# Reshaping a nanobody's loops against a tail assembly chaperone

The target, a tail assembly chaperone or possibly one domain of it, posed a problem of mixed chemistry. Its helices and loops carried charged side chains right beside oily ones. A binder must cover such nonpolar patches without burying charges that have no partner.

All structures and binding changes here were predicted by a computational model, not observed in experiments.

Target sequence: MSDPKDHIEIKQDGETREIFMSFGLLNEITTMMGEPATAASVYFAPELRERVLLAALHQRSKTGKIQELLASLDDVDISISDMEELLAWEVDHAIGFFARSMERVVKTKGALEDLTRGASSLIGSQGSASKKQSSGR

Starting nanobody: EVQLLESGGGLVQPGGSLRLSCAASGRKLLQFDVAWFRQAPGKERELVSEIIGYNNTNYADSVKGRFTISRDNSKNTLYLQMNSLKPEDTAVYYCNAYLPYSDKNFNYWGQGTLVTVSS

Predicted starting complex, target first:
Amino acid sequence: MSDPKDHIEIKQDGETREIFMSFGLLNEITTMMGEPATAASVYFAPELRERVLLAALHQRSKTGKIQELLASLDDVDISISDMEELLAWEVDHAIGFFARSMERVVKTKGALEDLTRGASSLIGSQGSASKKQSSGR
Amino acid sequence: EVQLLESGGGLVQPGGSLRLSCAASGRKLLQFDVAWFRQAPGKERELVSEIIGYNNTNYADSVKGRFTISRDNSKNTLYLQMNSLKPEDTAVYYCNAYLPYSDKNFNYWGQGTLVTVSS
């Protein structure tokens, strides 16, 4: 019925930890993967796998903002089974996001084609200046 | 937390090559999106190249085919190989490590290294 659960429980350093799929975490992992084919690679690409796992294991606020970085997977005691389940849960969320995003792209292209086919055919070389925002870097 | 130190800038003739390095300490660059920016005198800082996520590389149109960004995670170092240099590539080049969606805005910059392309 629904996509993967909003949260996952793992045992970290002997304590139960609940990790939520926030918008921030989802955006981070989908950006790392870039596209669905790369999502499948995560199981076999050690550096990508490490970064995806670290993204979920950082300390985050309730809104998903990273508050403290975990420097290394070696700094935590998490079973191999829990690491594998965490990774699979992250990948399932990313794939779900990519699938929903593709569906929206198809819908937008249909609407644009409808507008182009039947809409105003104004002499359409009017210049539009777009401003590029450079804040955040 | 994260310190970035660029090196490899210098004076080079048009058509020449340089390799910039950015050594990072404090945290693994693997955890960040990484980039090279440049700023020529009197101009705004502009993106030159970036690695987003695992293998998503992007290049500014003006450097595509001439510059190559790479990262060596074992040395925690980001590189920019610059070939076929032109006078318009003259700028201070900055290393950047960035991670959005953070309360602390993990966005780190090096001090820059000057590249001068002139005969």

Residues are numbered sequentially along each chain, not by an antibody scheme. Every mutation was in the nanobody, and each mutant was compared with the working design, the best so far.

## The three binding loops

Ser102Gly with Phe106His, both in CDR3, ranked worse than the start. The model could not place either nanobody reliably, so no contacts explained the difference.

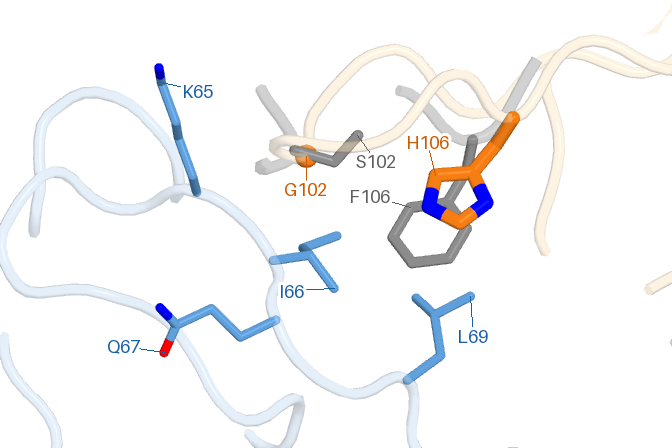
Phe106His and Ser102Gly near target Lys65, Ile66, Gln67 and Leu69, with old side chains gray, new ones orange and target residues blue. Each close-up shows one of several predicted models, with close polar atoms joined by dashes; a bond that most other predictions lack is treated as absent in the text.

Gln31Glu in CDR1 and Tyr54Leu in CDR2 gave a predicted loss. They added a charge and removed an aromatic ring, but the binding geometry stayed uncertain.

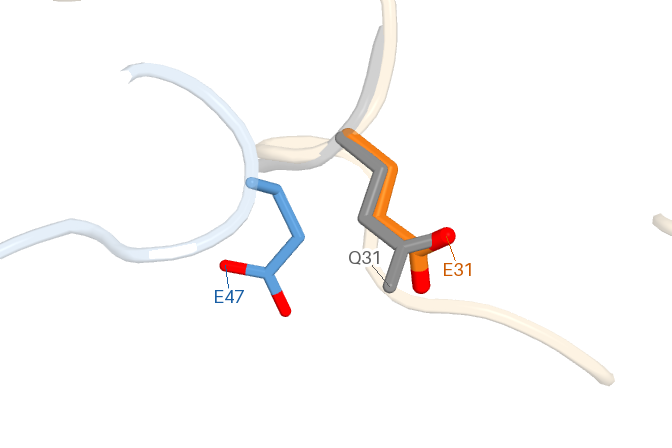
Gln31Glu near target Glu47, with the old binder overlaid on the new pose.

With Gly53Val in CDR2 and Ser102Arg in CDR3, predicted binding was weaker. Both added bulk, and again no dependable pose emerged.

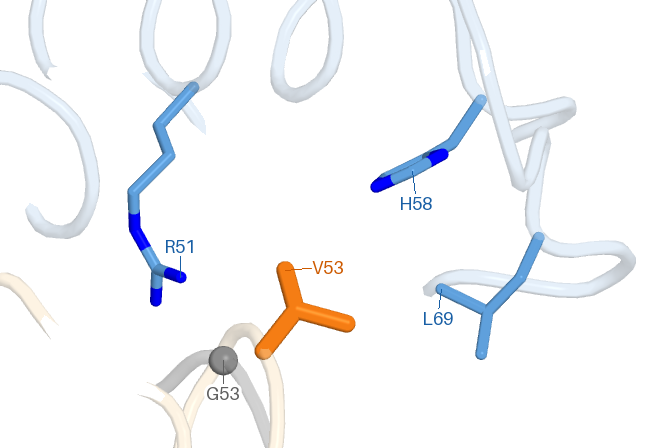
Gly53Val near target Arg51, His58 and Leu69, with the old binder overlaid on the new pose.

Tyr54Pro together with Leu99Phe in CDR3 was predicted to be deleterious. Proline restricts the backbone, but without a trustworthy complex the cause remained open.

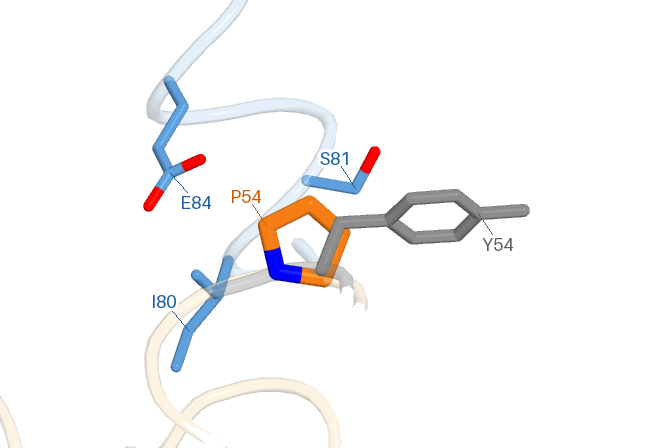
Tyr54Pro near target Ile80, Ser81 and Glu84, with the old binder overlaid on the new pose.

Leu99Thr with Phe106Pro ranked worse too. Two large hydrophobic side chains left CDR3, and the placement was still unresolved.

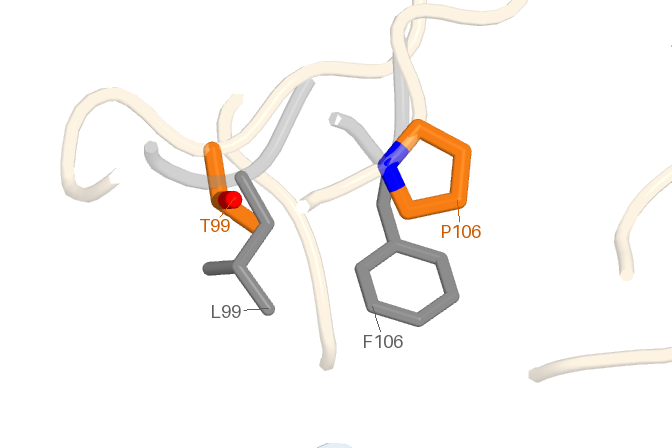
Phe106Pro and Leu99Thr, with the old binder overlaid on the new pose and no target residue close enough to draw.

Arg27Ile in CDR1 brought a predicted gain and became the working design. The model now settled on a pose, although Ile27 itself made no consistent contact with the target. The effect may have been indirect, through loop shape or the removal of a positive charge.

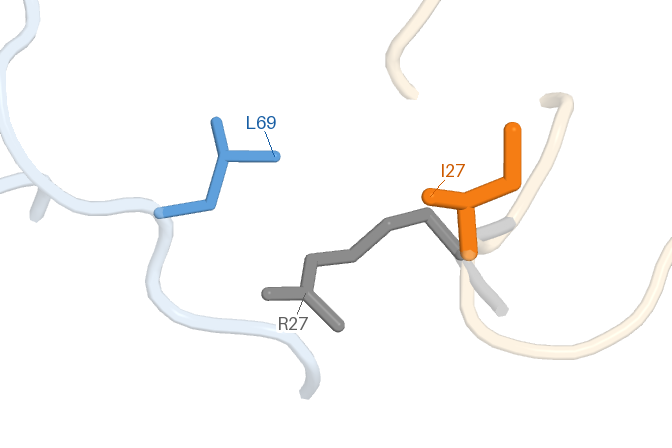
Arg27Ile near target Leu69.

## CDR1 and its neighbours

Leu30Phe with Leu99Met ranked better, and both were carried forward. Leu30 had rested against target Glu47 and Arg51. Phe30 covered target Glu50, Arg51 and Leu54 instead, keeping the backbone hydrogen bond to Arg51. A broad ring can suit such a surface, because long charged side chains have nonpolar stems. Met99, like the leucine before it, lay against target Ile66 and Leu69. Binder Ser102 gained a hydrogen bond to the backbone of target Ile66, while binder Lys28 lost its salt bridge to target Glu50. Neither mutation could be credited alone.

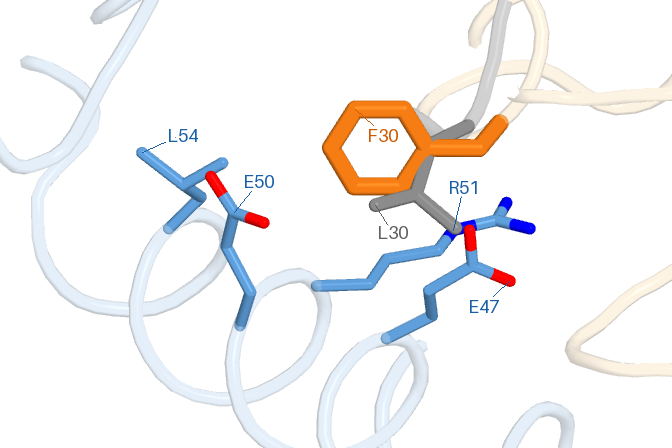
Leu30Phe with target Glu47, Glu50, Arg51 and Leu54.

Lys28Asn with Gly53Arg produced a large predicted loss. Lys28 had only grazed target Ala71 and Ser72, whereas the backbone of Gly53 had hydrogen-bonded to target Arg51. The mutant had no reliable pose. Crowding and charge repulsion between the two arginines were plausible causes.

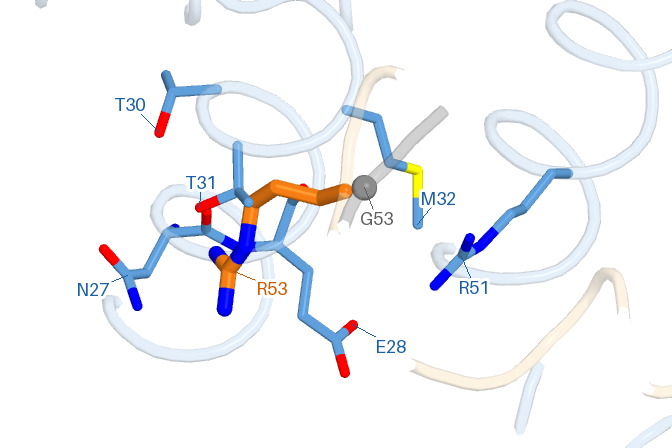
Gly53Arg overlaid on the earlier pose, near target Asn27, Glu28, Thr30, Thr31, Met32 and Arg51.

Phe30Asn with Phe106Tyr ranked far worse, and the model could no longer place the binder. Phe30 had covered the helical patch around target Arg51, and Phe106 had leaned on target Leu69. Both replacements were more polar, which may have cost nonpolar contact in either place.

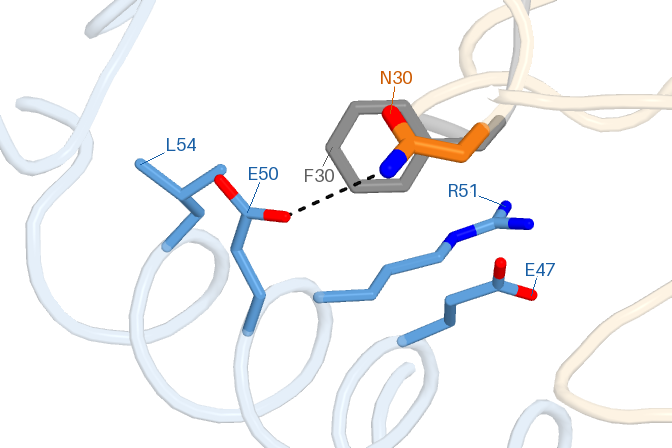
Phe30Asn with target Glu47, Glu50, Arg51 and Leu54.

## CDR3 and the flanks of the interface

Tyr101Phe with Phe106Leu was far less likely to bind, by the model. Tyr101 had lain against target Gly24, Asn27 and Glu28, hydrogen-bonding to Asn27 and pairing backbones with target Ile66. Phenylalanine lacks its hydroxyl, and leucine offers target Leu69 less surface than Phe106 had. Either change might explain why the pose became uncertain.

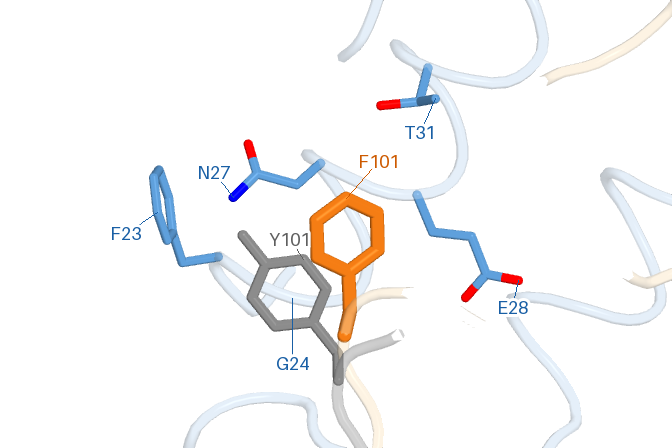
Tyr101Phe with target Phe23, Gly24, Asn27, Glu28 and Thr31.

For Phe30Trp with Tyr98Glu, predicted binding was weaker. Trp30 kept the contacts of Phe30, but Glu98 gave up the tyrosine's contact with Arg137, the target's last residue. Binder Glu50 lost its salt bridge to that arginine, and hydrogen bonds disappeared from binder Gln31 to target His58 and from binder Ser102 to target Ile66. A new backbone hydrogen bond between binder Tyr54 and target Met32 apparently did not compensate.

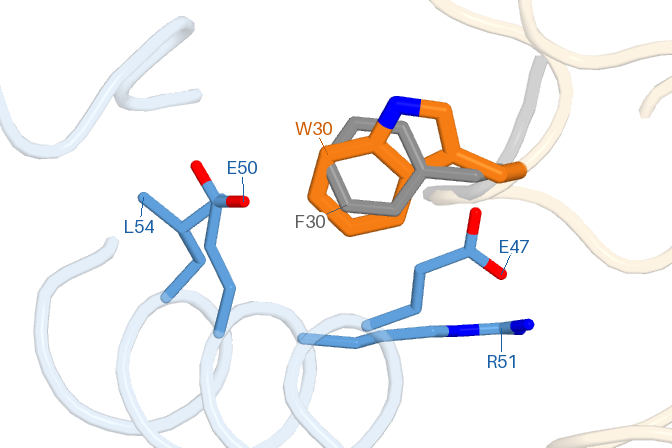
Phe30Trp with target Glu47, Glu50, Arg51 and Leu54.

Gln31Met with Tyr101Glu was predicted to be beneficial, and the pair entered the working design. Met31 kept the contact with target Leu54 and the backbone hydrogen bond to target Arg51, but shed glutamine's hydrogen bonds to target His58 and the backbone of Leu70 and Ala71. Glu101 lost touch with target Asn27, stayed against Gly24 and Glu28, kept the backbone pairing with Ile66, and formed a salt bridge to Lys65. Binder Phe106 also reached target Ile66, while binder Ser102 lost its hydrogen bond there. Tyrosine and glutamate both have polar tips, which phenylalanine lacks, so position 101 may favor a polar group, though it was never varied alone.

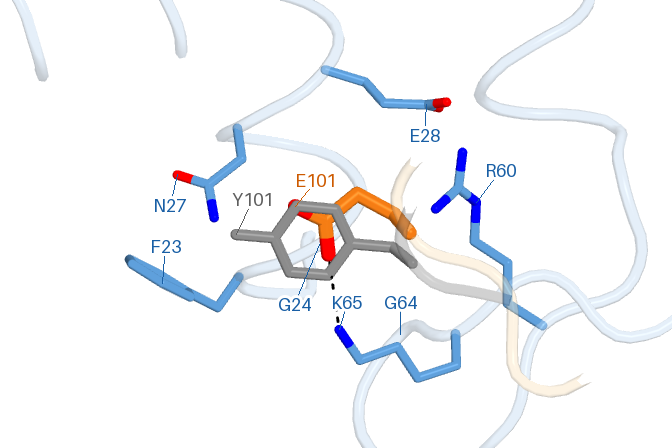
Tyr101Glu with target Phe23, Gly24, Asn27, Glu28, Arg60, Gly64 and Lys65.

Asn96Asp with Pro100Lys, both in CDR3, ranked far worse and left the pose undefined. Asn96 had touched and hydrogen-bonded to target Arg137, while Pro100 had only brushed target Glu28 and Ile66. The proline may have mattered for loop shape, or lysine may have been repelled by target Lys65. The aspartate could also have been responsible.

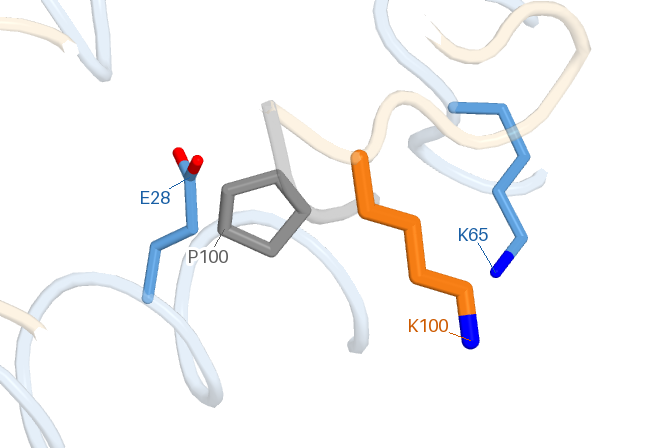
Pro100Lys overlaid on the earlier pose, near target Glu28 and Lys65.

## The end of CDR1

Met31Gln with Phe32Tyr made predicted binding much weaker. Gln31 recovered its former hydrogen bonds, but Tyr32 only skimmed target Arg51 and Leu69, where Phe32 had sat firmly against Leu69. Binder Glu101 also lost contact with target Glu28. Since earlier working designs had carried Gln31, the added hydroxyl was a reasonable, unproven suspect. More hydrogen bonds did not guarantee a better rank.

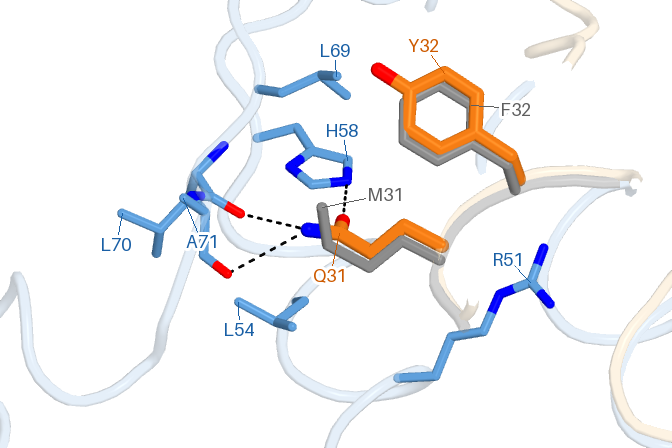
Met31Gln and Phe32Tyr with target Arg51, Leu54, His58, Leu69, Leu70 and Ala71.

Val34Glu ranked better and was kept. Val34 had only grazed target Arg137, and Glu34 made no lasting target contact, so the predicted gain was probably indirect. Binder Lys28 regained its salt bridge to target Glu50, and binder Phe32 gained a backbone hydrogen bond to target Arg51 as binder Gly53 lost one. Phe30 shifted from lying against target Arg51 and Leu54 to lying against Glu47.

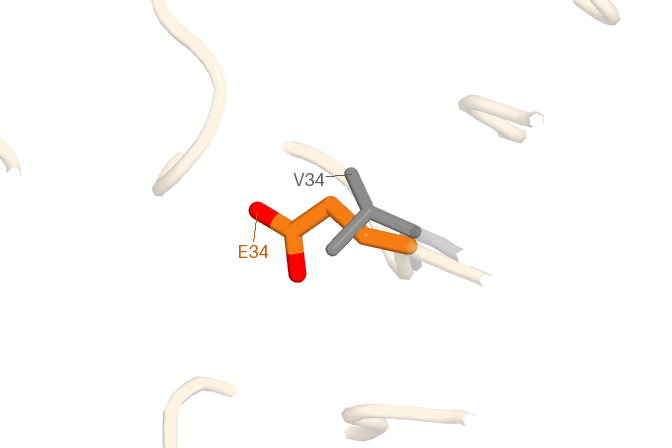
Val34Glu, with no target residue close enough to draw.

## The interface as a whole

This last mutant was the best overall, carrying Arg27Ile, Leu30Phe, Gln31Met, Val34Glu, Leu99Met and Tyr101Glu. It ranked far better than the start, and its predicted interface was confident.

Final nanobody: EVQLLESGGGLVQPGGSLRLSCAASGIKLFMFDEAWFRQAPGKERELVSEIIGYNNTNYADSVKGRFTISRDNSKNTLYLQMNSLKPEDTAVYYCNAYMPESDKNFNYWGQGTLVTVSS

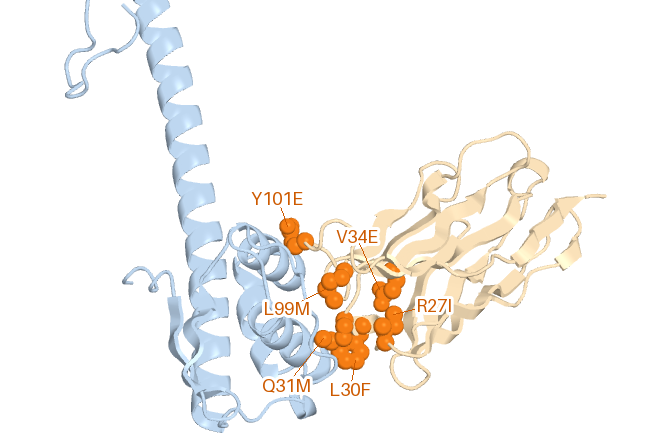
The final complex, with the target pale blue, the binder pale orange and side chains that differ from the start as orange spheres.

The predictions favored a CDR1 that gripped target Arg51 through the backbone of binder residues 30 to 32 and a salt bridge from Asp33. Around that polar anchor they favored large nonpolar side chains: binder Phe30 against target Glu47, Met31 against target Leu54, and Phe32 against target Leu69. In CDR3, Met99 and Phe106 covered target Ile66 and Leu69.

Complementary polar groups completed the modelled interface. Binder Lys28 paired with target Glu50. Binder Glu101 paired with target Lys65 and hydrogen-bonded to target Asn27 and the Ile66 backbone. Binder Tyr54 and framework Asn73 hydrogen-bonded to target Glu47. Away from direct contact, the model preferred isoleucine to arginine at binder position 27, and glutamate to valine at 34.

The predictions argued against more polar side chains at binder positions 30 and 32, bulk at 53, a purely nonpolar ring at 101, and replacing Pro100 or Phe106. Each warning came from paired mutations, so each is a reason for caution rather than a firm rule.